# Substitutions in a minibinder against an Actinomycetospora anti-sigma regulatory factor

The target was the anti-sigma regulatory factor (Ser/Thr protein kinase) from Actinomycetospora.

Target sequence: MTDAVEFARAVHPARADEAARMRHEARDWLAGLELDQDARERVLIAVSEAVENAVEHAYPGDAEGTVELTLWCEADSVNVRVTDHGTWSEGSAPAAPGSHAARGRGFVLMQRSVDSVAIRHTRTGTTVALRQQRGIEAG

Starting binder sequence: MIRLRMTREQFEEFERFIDELEARFGPEEAARLLARMEARARPGEDEGEAIIRAMRAWKREVERR

Here is the predicted structure of the unmutated complex.
Amino acid sequence: MTDAVEFARAVHPARADEAARMRHEARDWLAGLELDQDARERVLIAVSEAVENAVEHAYPGDAEGTVELTLWCEADSVNVRVTDHGTWSEGSAPAAPGSHAARGRGFVLMQRSVDSVAIRHTRTGTTVALRQQRGIEAG
Amino acid sequence: MIRLRMTREQFEEFERFIDELEARFGPEEAARLLARMEARARPGEDEGEAIIRAMRAWKREVERR
């Protein structure tokens, strides 16, 4: 049966040194999965960009807040959610695909790296959701 | 970092649980509650098992009200 879900979650202060810690945690978690190496690298690139963007932009000024990293692996996909509760710097907020407001370098890189990127704005914050096929050989 | 292996149904249940904690207490307090659940693992129990057990106990307590 392959309906098991490998899950991980962490909450970090939205600080530059914490961004590096989140990337390290994502790398460690991905290393423990049965996952094509190319897919692993693609996910790590996209997660790194999503985390960096949230840390740098979600809480403008000296505002404090958190970045939540949620990762899970299903039978055919690796999924990541990066969530914040900030208001974002003007002009750097992630937005629906195709909008001018989504011009940040990280968003384009995320879209080129993984199978899909979705961004959801809610009253409580912003979620960047990433999905990538695992790329494991047919068994 | 919380690390779990669970069934698809448990994953969905856990996600709803996290959403409920955050809605009720806010993300910072929810994170502290989850960390406390993780820290209370029994001998021979990993952190994920402790969290699932604590989640079920919390649901039972809420249902008694």

All structures here were computed, so every effect on binding is a prediction rather than a measurement.

## Trial 1: F11H

The F11H variant was a keeper, predicted to bind far better, and became the parent sequence. In the binder's first helix, histidine lay against target V5, F7 and W72, just as phenylalanine had, while binder R5 lost touch with target A4. A smaller, more polar ring may have suited this patch, but the contacts did not explain so large a gain.

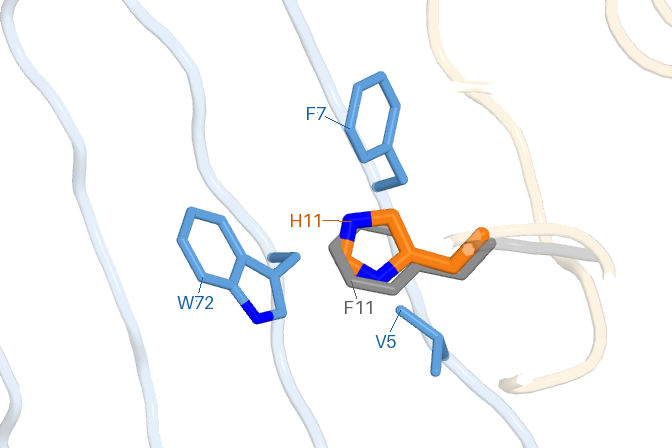
F11H beside target V5, F7 and W72, with the old side chain gray, the new one orange and target residues blue. The close-ups each come from a single predicted structure, whose polar contacts are dashed; the discussion ignores those that don't recur across predictions.

## Trial 2: M1L+I2V+R5P

The M1L+I2V+R5P variant's predicted grip was far looser, and it was discarded. It could not be placed reliably on the target. In the parent sequence, M1 touched target A8, A10 and E25, I2 made a backbone hydrogen bond to target R9, and R5 formed a salt bridge with target E6. Proline lacks an amide hydrogen and may have distorted the binder's pairing strand, though its effect was not isolated.

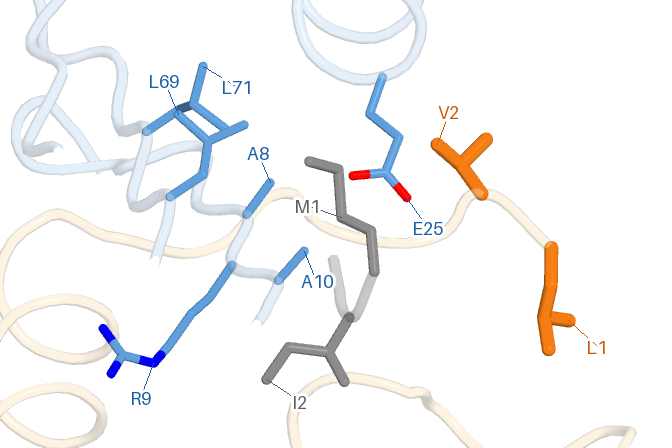
M1L and I2V laid onto the earlier pose, near target A8, R9, A10 and E25.

## Trial 3: L4I+F14L+E22R

Engineered into the parent sequence, L4I+F14L+E22R greatly loosened predicted binding and was rejected. No dependable complex emerged. Binder L4 and F14 had both leaned on target F7, while E22 had paired with target R9 close to the like-charged target E68. Arginine could have been repelled by R9, but altered packing around F7 was also possible.

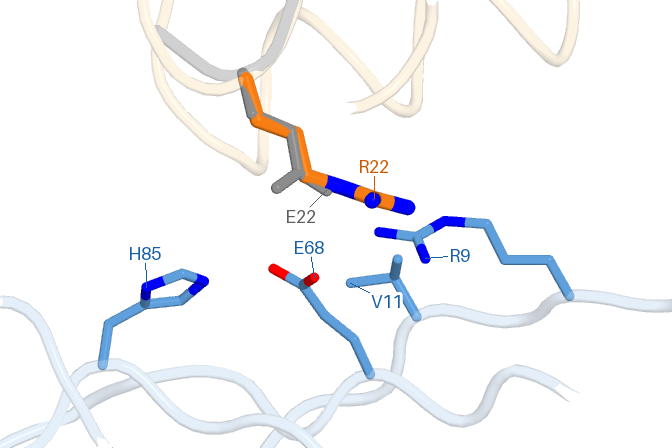
E22R laid onto the earlier pose, with target R9, V11, E68 and H85.

## Trial 4: M6L+F14L+A30T

The M6L+F14L+A30T variant was one to keep, with better modelled binding. Both leucines preserved contact with target F7, and L6 retained the backbone hydrogen bond to target V5. Binder position 30 still had no steady contact, while binder R8 gained a salt bridge to target D3. Leucines may have fitted the F7 ring more neatly, although no single substitution could be credited.

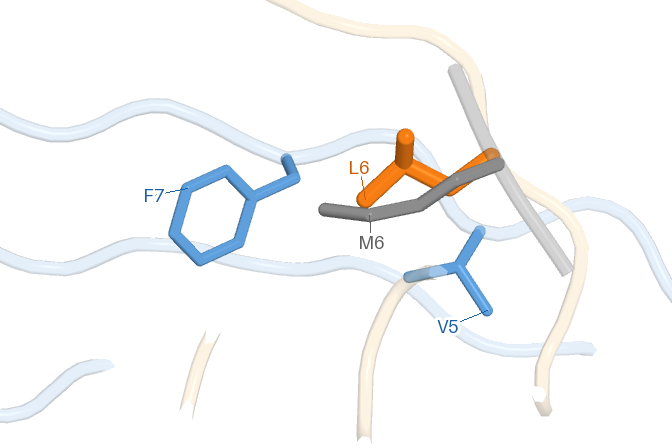
M6L beside target V5 and F7.

## Trial 5: L6V+L14D+A31I

The L6V+L14D+A31I variant's computed hold was much weaker, so the parent sequence stayed. Its position on the target was uncertain. Binder L6 and L14 had covered target F7, and A31 had met target V11. Burying aspartate against an aromatic ring seemed the likeliest cost, though valine shortened one side chain and isoleucine could have crowded V11.

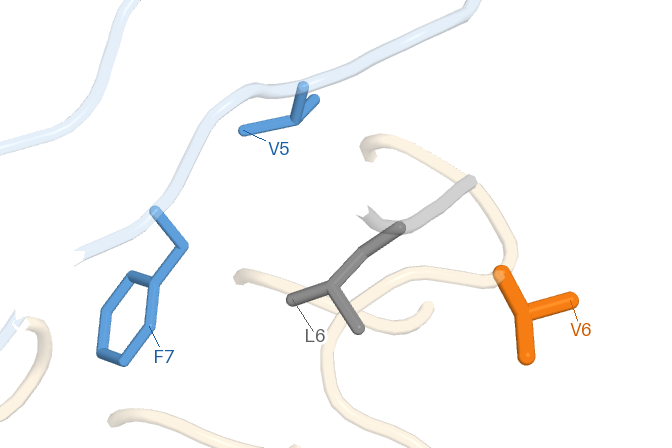
L6V superposed on the earlier pose, with target V5 and F7.

## Trial 6: I2L+D19E+A41K

Introduced into the parent sequence, I2L+D19E+A41K tightened predicted binding and was carried forward. Binder L2 kept the backbone hydrogen bond to target R9 but lost isoleucine's packing there, and binder P27 gained contact with target V11. Binder positions 19 and 41 had no steady target contact before or after, so the source of the gain remained unclear.

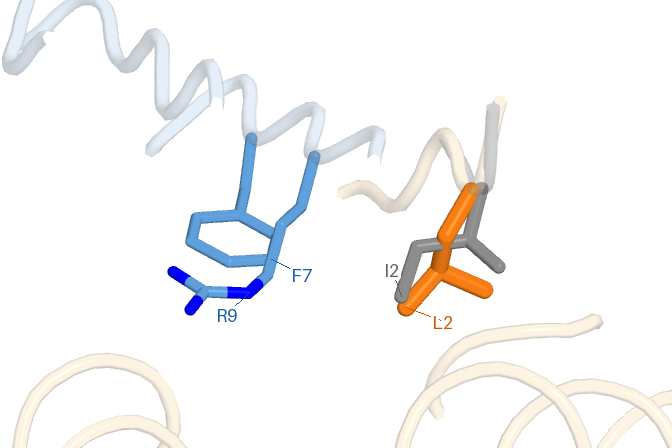
I2L alongside target F7 and R9.

## Trial 7: R5A+L6F+E28Q

The R5A+L6F+E28Q variant was one to drop, expected to bind far worse. It gave no trustworthy binding mode. Alanine could not maintain binder R5's salt bridge to target E6, phenylalanine added bulk where L6 met target F7, and glutamine neutralized the residue beside target T66. Crowding at F7 was plausible, but the effects could not be separated.

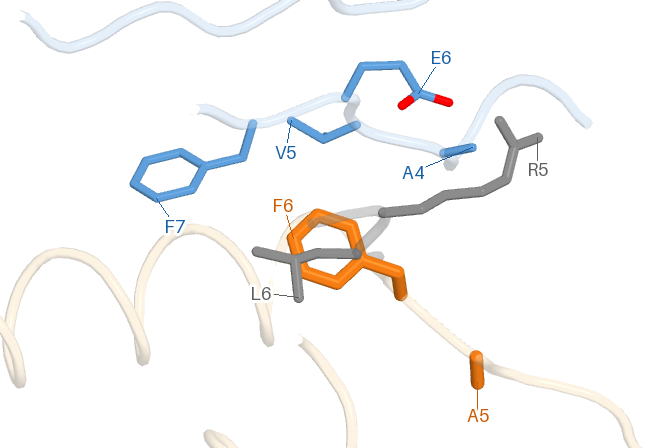
L6F and R5A laid onto the earlier pose, along target A4, V5, E6 and F7.

## Trial 8: M1I

The M1I variant's modelled grip was looser than before, and methionine stayed. At the binder's N-terminus, isoleucine touched the same target residues, A8, A10 and E25. The contacts therefore offered no explanation, though flexible, unbranched methionine may have settled more easily between the target's strand and helix.

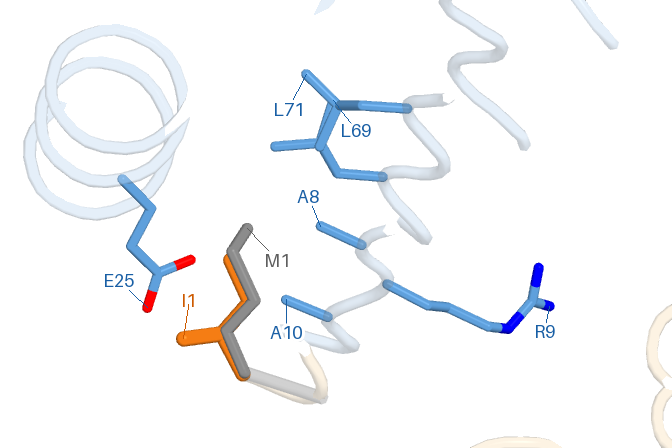
M1I among target A8, A10, E25, L69 and L71.

## Trial 9: R8K

Built into the parent sequence, R8K left predicted binding about the same and was not adopted. In the binder's first helix, arginine had made a backbone hydrogen bond to target D3, whereas lysine formed a salt bridge with target E74. Either positive side chain appeared acceptable in this acidic neighbourhood.

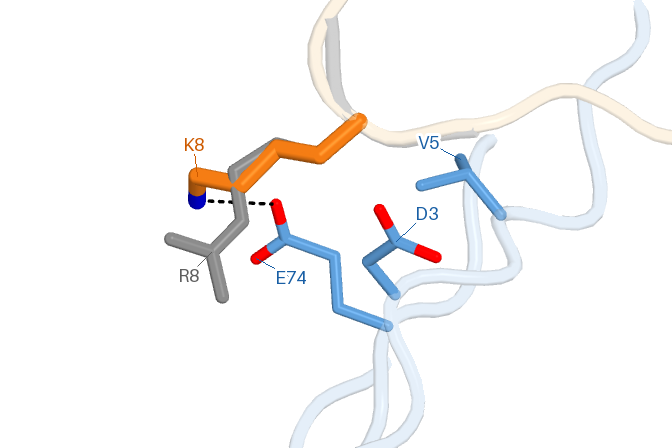
R8K near target D3, V5 and E74.

## Trial 10: L2K+H11Y+E15A

The L2K+H11Y+E15A variant was dropped, with far worse computed binding. Its docking was unreliable. Binder L2 had paired through its backbone with target R9, H11 had rested on target V5, F7 and W72, and E15 had formed a salt bridge with target R81. Losing that bridge, placing lysine near R9 or enlarging the ring at position 11 could each have hurt.

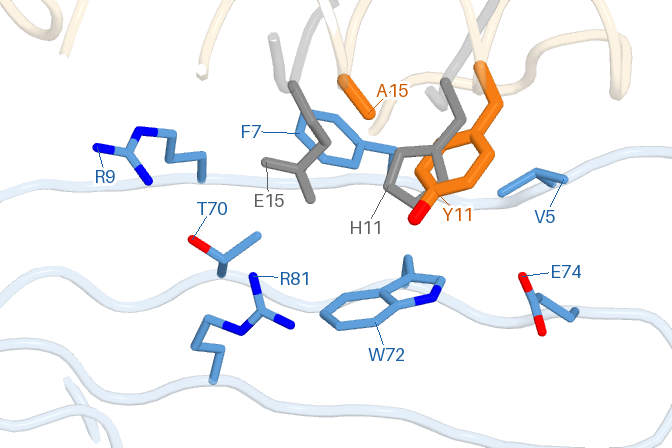
H11Y and E15A superposed on the earlier pose, with target V5, F7, W72 and R81.

## Trial 11: P27K

The P27K variant's predicted hold was far looser, and proline was retained. In the binder's second helix, proline had sat against target V11 and E68. Lysine gained a salt bridge to E68 and a hydrogen bond to target H85, but left V11 and approached the positive target R9. The new polar contacts apparently could not offset that repulsion and the loss of proline's compact fit.

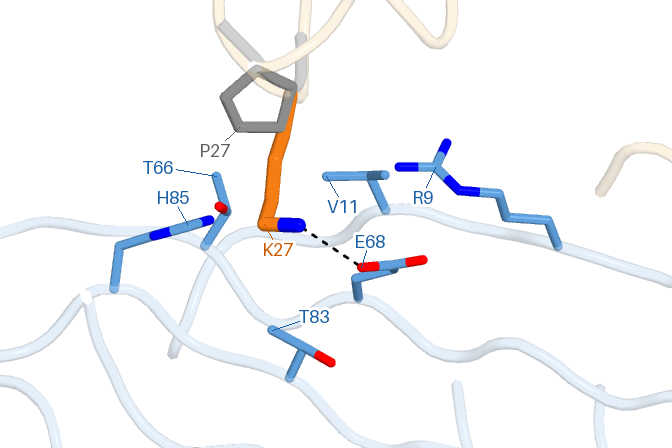
P27K among target R9, V11, E68 and H85.

## Trial 12: R5Y+E22N+I51V

Engineered into the parent sequence, R5Y+E22N+I51V strengthened modelled binding, and all three substitutions were kept. Binder Y5 still lay against target E6, without the salt bridge. Binder N22 gave up the bridge to target R9 and hydrogen-bonded to target E68, while position 51 made no steady contact. Relieving the repulsion between binder E22 and target E68 may have helped, but this was not tested alone.

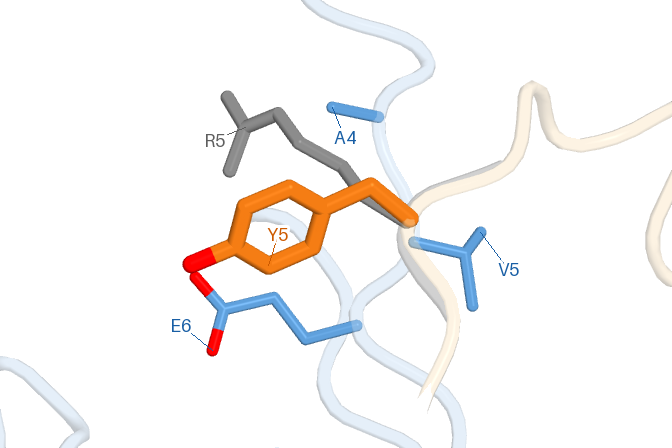
R5Y beside target A4, V5 and E6.

## Trial 13: Y5R+L33I+M37F

The Y5R+L33I+M37F variant brought no real gain or loss in predicted binding, and the parent sequence stood. Arginine restored the salt bridge to target E6, while positions 33 and 37 in the binder's second helix remained without steady target contacts. Either the bridge added little over tyrosine's packing, or the accompanying substitutions masked it.

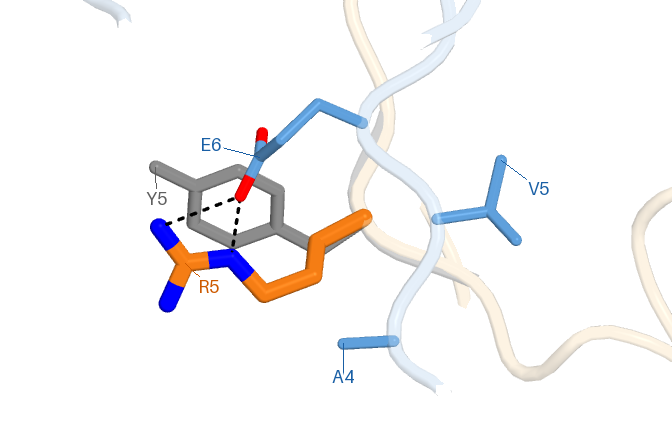
Y5R beside target A4, V5 and E6.

## Trial 14: Y5R+A35E+R40L

The Y5R+A35E+R40L variant's computed grip was essentially no tighter or looser, and it was set aside. The bridge to target E6 returned again, and binder positions 35 and 40 had no persistent target contact in either form. A similar result with different companions suggested that arginine and tyrosine served about equally well at position 5.

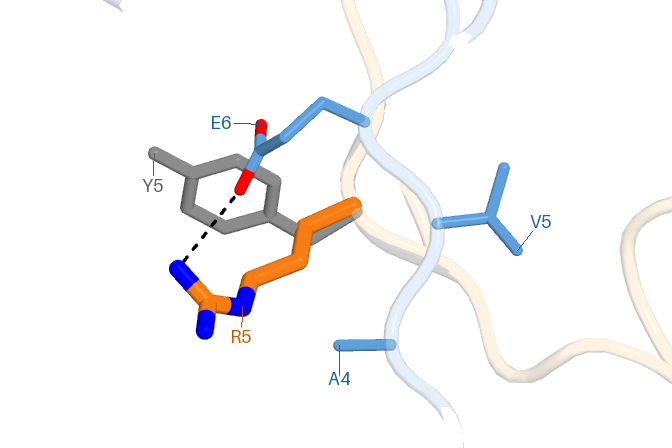
Y5R with target A4, V5 and E6.

## Trial 15: P27Y

Placed in the parent sequence, P27Y sharply weakened predicted binding and was rejected. Tyrosine kept contact with target V11 and E68, left T66, and reached T83 and H85, hydrogen-bonding to the latter. Binder Y5 and L34 gained contacts with target A4 and R9, respectively, but binder N22 lost its hydrogen bond to E68. As with lysine, a larger side chain seemed a poor replacement for proline's small, rigid ring.

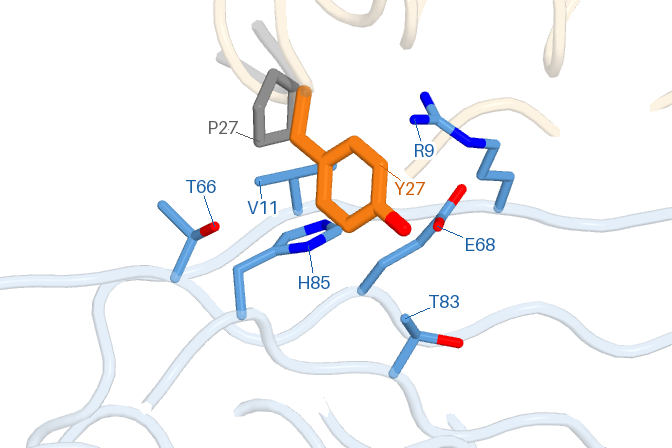
P27Y among target V11, T66, E68, T83 and H85.

## Trial 16: L4F+N22M+E28S

The L4F+N22M+E28S variant was a discard, predicted to bind far worse. No convincing arrangement on the target emerged. Binder L4 had engaged target F7 through both backbone and side chain, N22 had hydrogen-bonded to target E68, and E28 had touched target T66. Phenylalanine may have crowded F7, and methionine could not replace asparagine's polar bond, but the blame could not be apportioned.

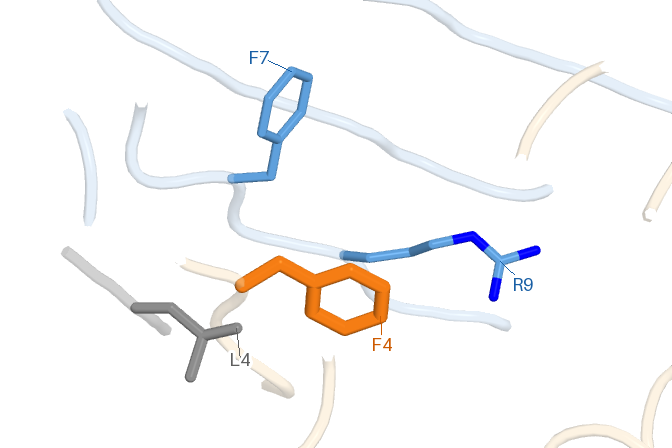
L4F laid onto the earlier pose, beside target F7 and R9.

## Trial 17: L2Q+R3H+R8K

The L2Q+R3H+R8K variant's expected grip was much looser, leaving the parent sequence unchanged. Its placement was unresolved. Binder L2 and R8 had made backbone hydrogen bonds to target R9 and D3, and binder R3 had lain against target W29. Since R8K alone had been tolerated earlier, suspicion fell on the two strand substitutions.

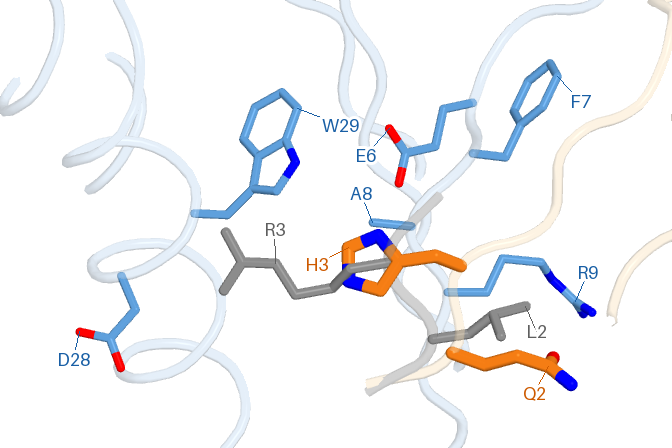
R3H and L2Q superposed on the earlier pose, near target F7, R9, D28 and W29.

## Trial 18: M1R

Introduced into the parent sequence, M1R greatly loosened modelled binding and was not kept. Methionine had nestled among target A8, A10, E25 and L71. Arginine lost that packing, although its backbone hydrogen-bonded to target R9 and binder R8 gained a salt bridge to target E74. Together with M1I, this suggested that the site favored a side chain both nonpolar and unbranched.

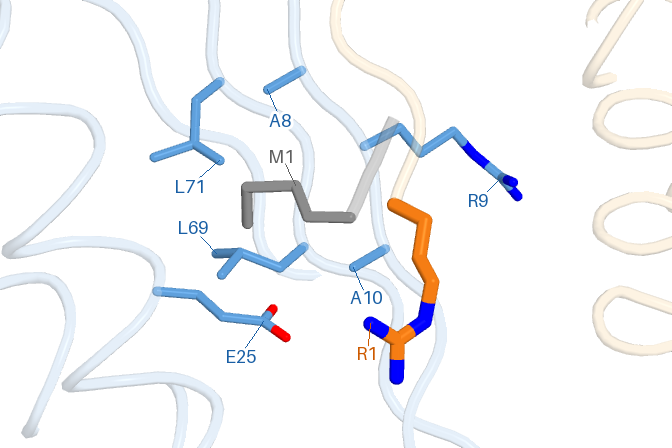
M1R among target A8, R9, A10, E25 and L71.

## The final design and what the target favors

The best design came from trial 12 and was predicted to bind far better than the start, with a confidently modelled interface. It carried I2L+R5Y+M6L+F11H+F14L+D19E+E22N+A30T+A41K+I51V.

Final binder sequence: MLRLYLTREQHEELERFIEELNARFGPEETARLLARMEARKRPGEDEGEAVIRAMRAWKREVERR

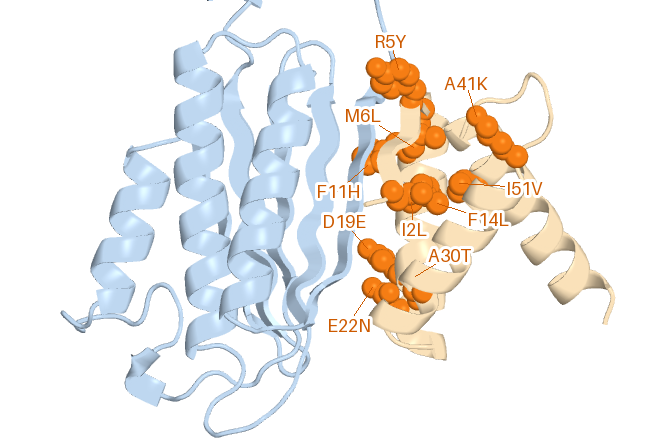
The final complex, with the target pale blue, the binder pale orange and side chains that differ from the start as orange spheres.

The predictions favored a binder strand whose positions 2, 4 and 6 paired through the backbone with target R9, F7 and V5. Leucines at binder positions 4, 6 and 14 surrounded target F7, and histidine at 11, the only substitution to improve predicted binding on its own, met target V5, F7 and W72. Flexible methionine was preferred at binder position 1, and compact proline at 27.

Around that core, the best model placed binder R3 against target W29, E15 opposite target R81 and a neutral hydrogen-bonding N22 beside target E68, though none was tested alone. Binder position 5 accepted tyrosine or arginine, and position 8 arginine or lysine.

The predictions argued against isoleucine or arginine at binder position 1, and against long or bulky residues at 27 even when they added polar contacts. Less directly, since these came in combined substitutions, they also disfavored proline in the pairing strand and added charge or bulk against target F7.